The target is a DUF7344 domain-containing protein from Halovivax: MGNGTSVDQVMEALQNGHRRRVLTAIQEDAPLSVADATRSVAGDSDCGEGRAASVRVMLHHAHLPKLEAMDYICWDREDGTISEGPAWNEIAPFVQQGDGIASEPPVDLLGE

The starting design is a 75-residue minibinder: PSLAELERIIRRLYRKAKREVLAEERARAGGGPVEMEDVKEKTLDRVYAILKRRGMEAAARRLEEVLRKILREEQ

The two are predicted to dock like this:
């Protein structure tokens, strides 16, 4: 089974802090510009311009392409907008697990 | 400094910073897997910090262009 479980792919997507923050920002305020996502990841206050540039570079060249390839987001490069992708419902429950409401994995995340 | 000289400086800083960050991340992982995206993120932050300390903040726009080129080449 080279298919991988949706849990394995979710864990890969969430292991990086920048990707977690992008996904949280999408959940709260999609559609986002890359600039909005950059601000959400880097922070608005006291973040140096270098931090924002470094985040923007990594979002553009690594994190957004990876999340898009996993179908968790849609990224329209011409508009510069980021929104929920076709597989969003597979990752959304895990984005919110840090809210302090512990829950068992929903049965509907098992197989298709 | 010329645009070409800036690119050479930034590439040198990137290579050095990446080696340092990778060594640090391998040490933290204790033989476990190291996520290269984390290494690249920390490398970029370190390069920006060095340029800022050297008063080369005006290079920040060129830095973004050079870093995108470097990251593309690494794929």
């Amino acid at each position: 089974m080279g298919n991988g479980t949706s849990v394995d792919q979710v864990m890969e997507a969430l292991q990086n802090g920048h990707r977690r923050r992008v996904l949280t920002a999408i959940q709260e305020d999609a559609p986002l510009s890359v600039a909005d996502a950059t601000r959400s990841v880097a922070g608005d206050s006291d973040c140096g311009e270098g931090r924002a540039a470094s985040v923007r570079v990594m979002l553009h060249h690594a994190h957004l392409p990876k999340l898009e390839a996993m179908d968790y987001i849609c990224w329209d490069r011409e508009d510069g907008t980021i929104s929920e992708g076709p597989a969003w419902n597979e990752i959304a429950p895990f984005v919110q697990q840090g809210d302090g409401i512990a829950s068992e994995p929903p049965v509907d995340l098992l197989g298709e | 400094p010329s645009l070409a000289e800036l690119e050479r400086i930034i590439r040198r800083l990137y290579r050095k910073a990446k080696r340092e960050v990778l060594a640090e991340e391998r040490a933290r992982a204790g033989g476990g897997p190291v996520e290269m995206e984390d290494v690249k993120e920390k490398t970029l932050d370190r390069v920006y910090a060095i340029l800022k300390r050297r008063g080369m903040e005006a290079a920040a726009r060129r830095l973004e262009e050079v870093l995108r080129k470097i990251l593309r080449e690494e794929q």

The site is mostly helical. Target Ala53, Ser54, Val57 and Met58 form a largely nonpolar patch, bordered by histidines 18, 60, 61 and 63 and the positively charged Arg19, Arg51, Arg56 and Lys66. The binder meets it with helices 2 and 3.

All structures and binding effects here are computed, not measured. Each candidate makes swaps in the reference, the best binder so far, and is compared with it.

## Candidate 1

Aspartate in place of Glu64, alanine in place of Arg68 and glutamate in place of Gln75 are together predicted to be neutral. The shorter Asp64 keeps the salt bridge to target Arg56, which may explain the tolerance. Position 68 trades target Val57 and His60 for His61, and position 75 gives up only a faint contact. The reference stays.

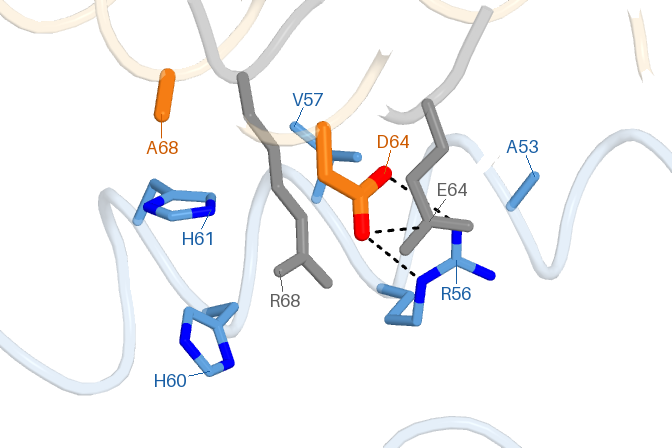
Aspartate in place of Glu64 and alanine in place of Arg68, with old side chains gray, new ones orange, and target Ala53, Arg56, Val57, His60 and His61 blue. Dashes in these pictures mark polar contacts in a single prediction; the description keeps to bonds found in a majority of the models.

## Candidate 2

With aspartate in place of Glu35, isoleucine in place of Glu41 and lysine in place of Leu71, the design is predicted to bind far more weakly. No reliable bound arrangement emerges. In the reference, Glu41 hydrogen-bonds to target Asn16 and His63, which isoleucine's side chain cannot do, and Leu71 rests against target His61, where a charge may be unwelcome.

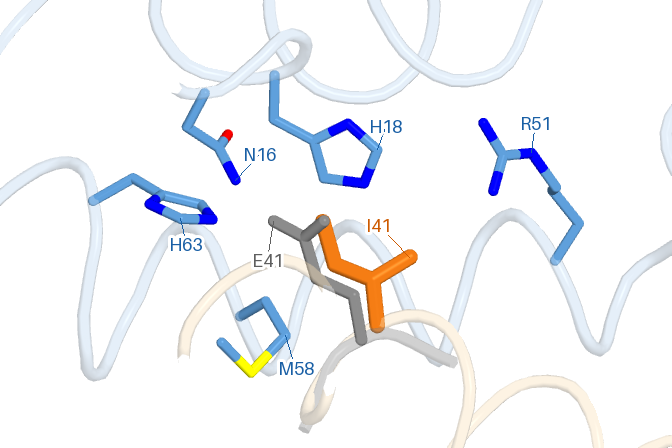
Isoleucine in place of Glu41, superimposed on the reference pose near target Asn16, His18 and His63.

## Candidate 3

Methionine in place of Leu44 and tyrosine in place of Arg68 are expected to enhance affinity greatly. On helix 2, Met44 touches target Ser54, Val57 and Met58 just as leucine does, but its flexible, unbranched chain may fit them better. On helix 3, Tyr68 keeps contact with target Val57 and His60 and adds a hydrogen bond to the latter. Both swaps enter the reference.

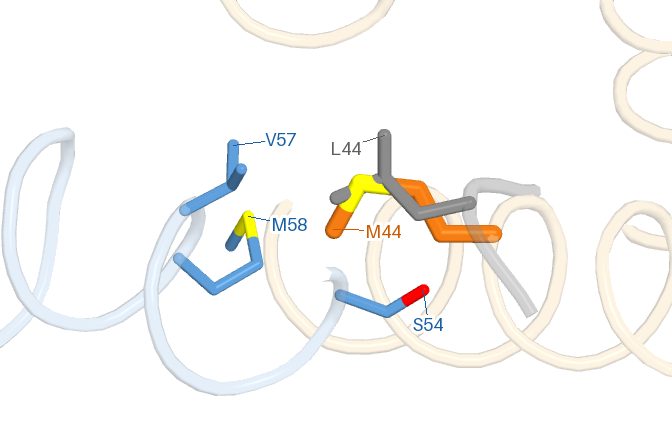
Methionine in place of Leu44, beside target Ser54, Val57 and Met58.

## Candidate 4

Phenylalanine in place of Tyr48 and arginine in place of Gln75 are predicted to impair binding. The binder sits differently: the ring at 48 moves from target Gly50 to His61, while position 75 loses its contact with that histidine. Either the missing hydroxyl or the added positive charge could drive the shift, and neither swap is kept.

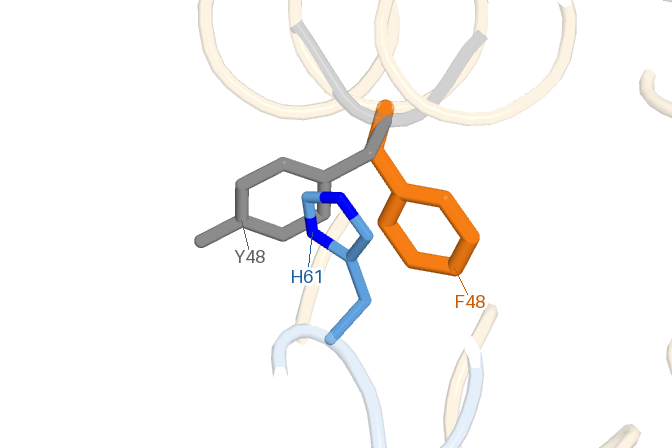
Phenylalanine in place of Tyr48 near target His61, with the old binder superimposed on the new pose.

## Candidate 5

Lysine in place of Glu41, paired with valine in place of Leu63, is predicted to be highly deleterious. The binder can no longer be placed with confidence. Its Leu63 has no lasting contact with the target, so suspicion falls on position 41, where the swap removes an acceptor of hydrogen bonds and brings positive charge near target Arg51.

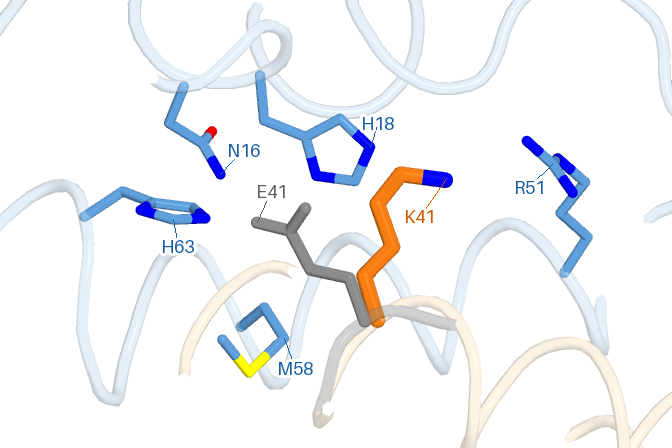
Lysine in place of Glu41, overlaid on the reference pose near target Asn16, His18, Arg51 and His63.

## Candidate 6

Serine in place of Asp38 and tyrosine in place of Gln75 are expected to reduce affinity. Tyr75, at the binder's tail, gains hydrogen bonds to the backbone of target His61 and Ala62, and binder Glu35 picks up target Asn16 and Arg19. But Ser38 loses aspartate's hydrogen bond to target Asn16. That loss, or the lost negative charge, may outweigh the gains.

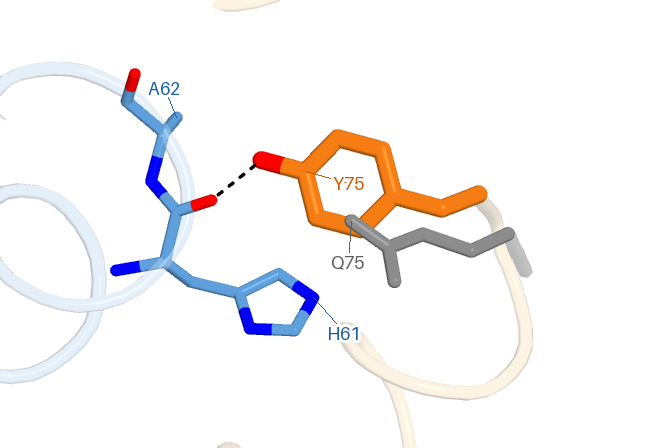
Tyrosine in place of Gln75, beside target His61 and Ala62.

## Candidate 7

Aspartate in place of Glu37, methionine in place of Lys52 and arginine in place of Tyr68 are predicted to be harmless but bring no gain, so the reference stands. Asp37 preserves the salt bridges to target Arg19 and Lys66, and Met52 lies off the interface. Arg68 loses the hydrogen bond to target His60. That hints that Met44 matters more in candidate 3, though new contacts from binder Glu35 and Gln75 could be compensating here.

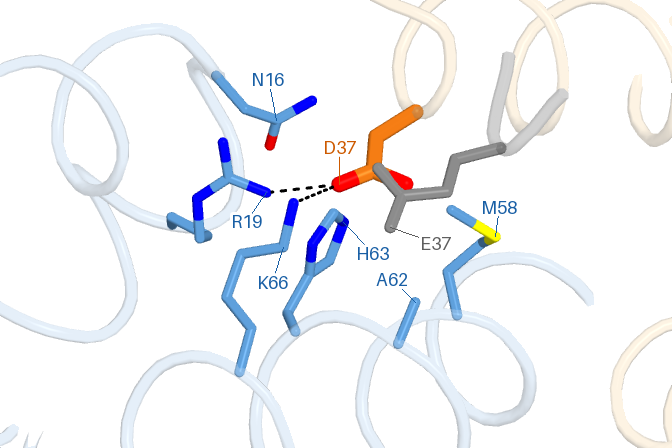
Aspartate in place of Glu37, among target residues including Arg19, His63 and Lys66.

## Candidate 8

Glutamate in place of Met56 and tyrosine in place of Leu67 are predicted to improve binding. Where leucine on helix 3 touches only target Val57, the larger tyrosine also reaches Ser54, perhaps covering the central patch more fully. Binder Glu56 sits in a loop without a target partner, although its charge may suit this basic site. Both are carried forward.

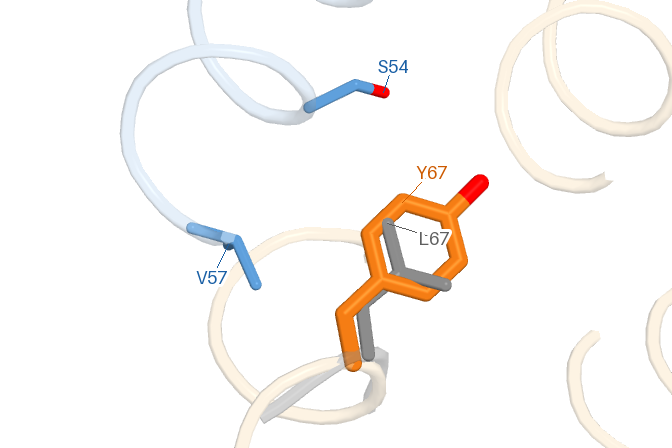
Tyrosine in place of Leu67, beside target Ser54 and Val57.

## Candidate 9

Putting glutamine in place of Glu37 and tyrosine in place of Leu71 is predicted to be very harmful. With no trustworthy model of the complex, the clues come from the reference. Neutral glutamine cannot maintain the salt bridges to target Arg19 and Lys66, and tyrosine may be too bulky for leucine's spot against target His61.

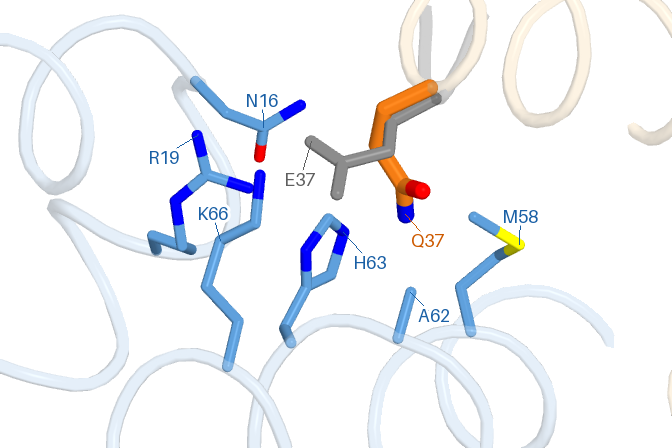
Glutamine in place of Glu37, overlaid on the reference pose near target Arg19, His63 and Lys66.

## Candidate 10

With glutamate in place of Leu3, glutamate in place of Arg12 and isoleucine in place of Val47, the design is predicted to bind more tightly and becomes the reference. None of these positions, on helices 1 and 2, holds onto the target before or after, so direct contacts do not explain the gain. Extra negative charge or altered internal packing might. Elsewhere, binder Glu41 exchanges target Asn16 and His63 for bonds to His18 and Arg51, Met44 reaches target Ala53, and Asp38 lets go of target Asn16.

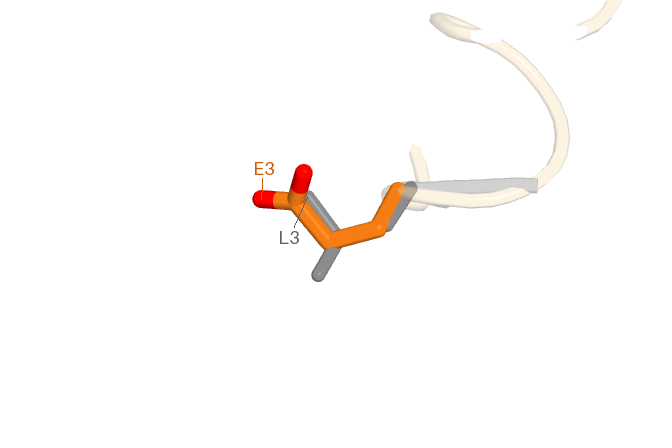
Glutamate in place of Leu3, with the old binder superimposed on the new pose and no target residue near enough to show.

## Candidate 11

Glutamine in place of both Glu35 and Glu64 is expected to reduce affinity sharply. The binder's placement becomes uncertain. In the reference, loop residue Glu35 only grazes target Gln15, whereas Glu64 forms a salt bridge with target Arg56. Losing that bridge is the likelier cause, though both swaps remove negative charge.

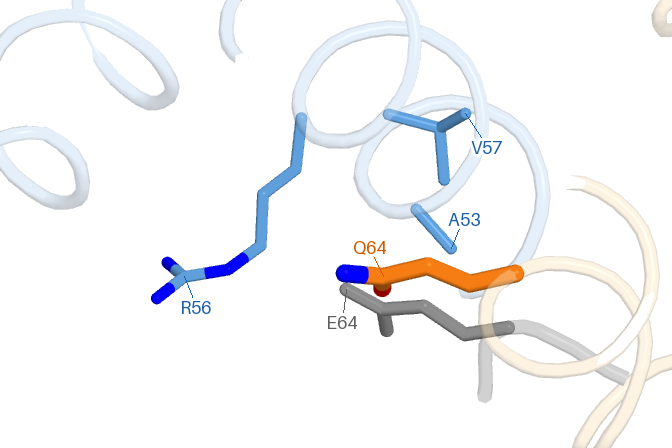
Glutamine in place of Glu64, with target Ala53, Arg56 and Val57.

## Candidate 12

Asparagine in place of Tyr48 and serine in place of Glu64 are predicted to impair binding severely. Both smaller side chains seem to fall short: Asn48 hardly reaches target Gly50, and Ser64 only brushes target Ala53, Arg56 and Val57, with no salt bridge. Binder Glu41 and Asp45 also lose their bridges to target Arg51, suggesting a wider loosening.

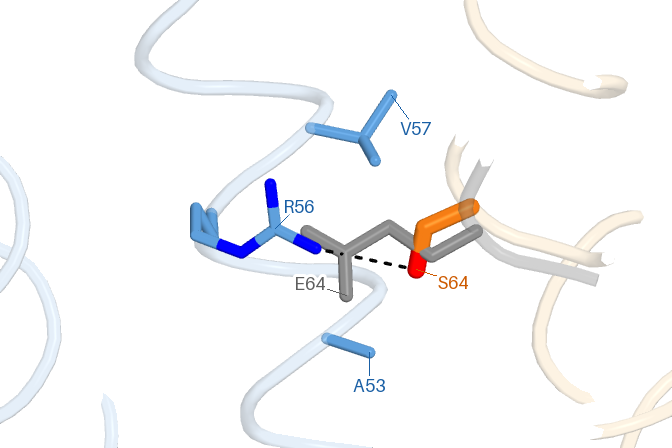
Serine in place of Glu64, with target Ala53, Arg56 and Val57.

## Candidate 13

A design with leucine in place of Glu35 and asparagine in place of Leu71 is predicted to bind much more weakly. It yields no dependable pose. Polar asparagine is probably a poor substitute for leucine against the ring of target His61, and the loss of an acid at 35 may add to the cost.

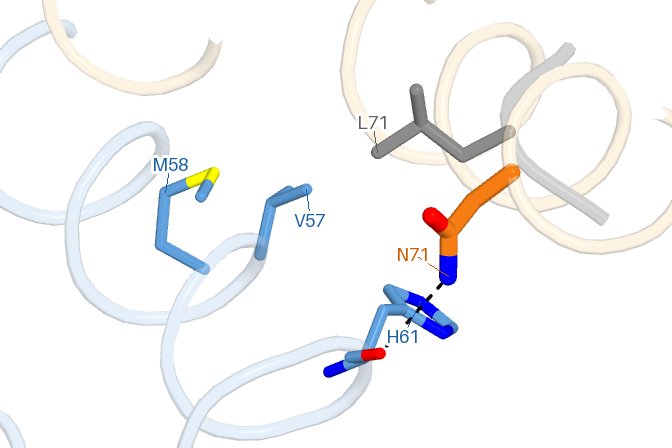
Asparagine in place of Leu71, with target Val57, Met58 and His61.

## Candidate 14

Asparagine in place of Lys40 and isoleucine in place of Leu71 are predicted to be strongly deleterious. Asn40 still touches target Met58 but lacks lysine's hydrogen bond to target His61. Ile71 keeps its contact with that histidine, though its different branching may disturb the fit. Binder Tyr68 also loses its hydrogen bond to target His60.

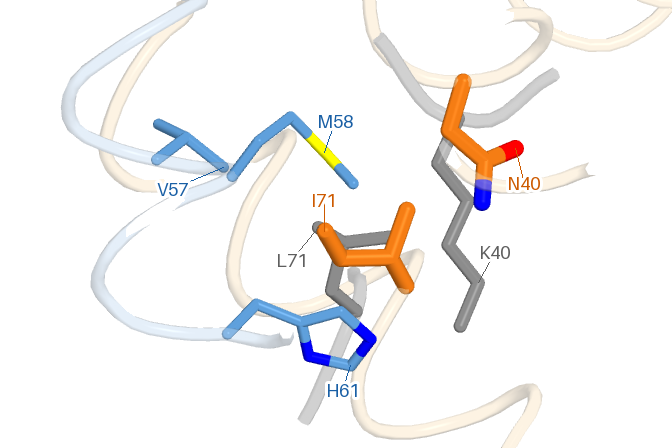
Isoleucine in place of Leu71 and asparagine in place of Lys40, around target Val57, Met58 and His61.

## Candidate 15

Asparagine in place of Asp45, together with leucine in place of Glu64, is expected to reduce affinity greatly. The salt bridges to target Arg51 and Arg56 vanish, and the binder settles differently, with Asn45 bonding to target Gln15 and Leu64 lying against target Leu14 and Phe94. The acids may therefore help set the binder's orientation.

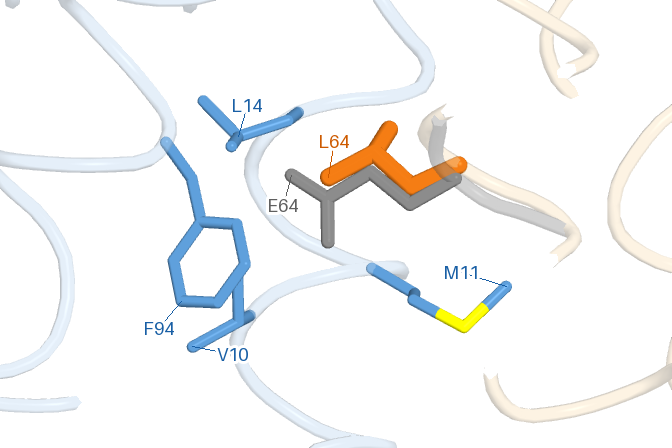
Leucine in place of Glu64 near target Val10, Met11, Leu14 and Phe94, with the old binder overlaid on the new pose.

## Candidate 16

Leucine in place of both Met44 and Tyr68 is predicted to be very harmful. Leu44 retains target Ser54 and Val57 but misses Ala53, while Leu68 retains target Val57 and loses His60 entirely. Read alongside candidates 3 and 7, this points toward methionine at 44, although no candidate tests it alone.

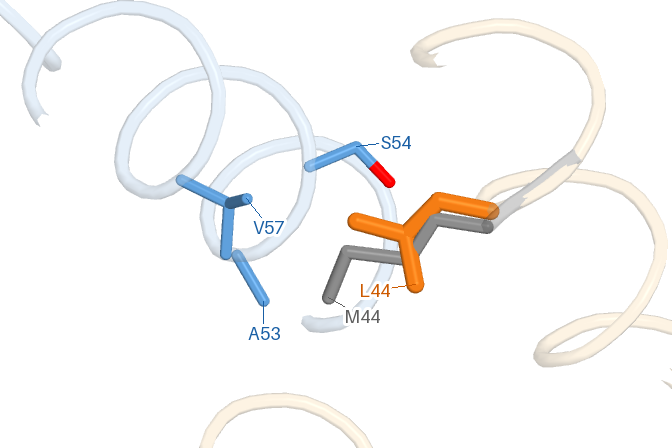
Leucine in place of Met44, beside target Ala53, Ser54 and Val57.

## What this target wants

The best design is candidate 10, which includes the swaps from candidates 3 and 8 and is predicted to bind far more tightly than the start, with a confidently modelled interface: PSEAELERIIRELYRKAKREVLAEERARAGGGPVEMEDVKEKTMDRIYAILKRRGEEAAARRLEEVYYKILREEQ

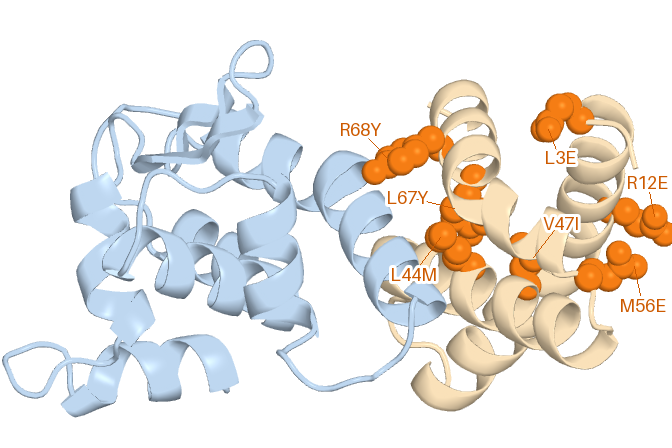
The final complex, with the target pale blue, the binder pale orange and side chains that differ from the start as orange spheres.

The predictions favor acids facing the target's basic rim: binder Glu37 for Arg19 and Lys66, Glu41 and Asp45 for Arg51, and Glu64 for Arg56. Charge seems to matter more than length at 37 and 64, where aspartate is tolerated. Every candidate that neutralizes or reverses one of these four acids is predicted to bind far more weakly, though always with other swaps present.

Over the central patch, the predictions favor flexible Met44 and aromatic Tyr67 and Tyr68 on the binder, with some latitude at 68. They also favor keeping Tyr48 against target Gly50, and long Lys40, nonpolar Leu71 and polar Gln75 around target His61.

The changes to avoid, on this evidence, are stripping interface acids, shortening Lys40 and replacing Tyr48 or Leu71. Extra contacts do not guarantee better predicted binding, while swaps away from the interface can improve it, perhaps by making the binder more negative.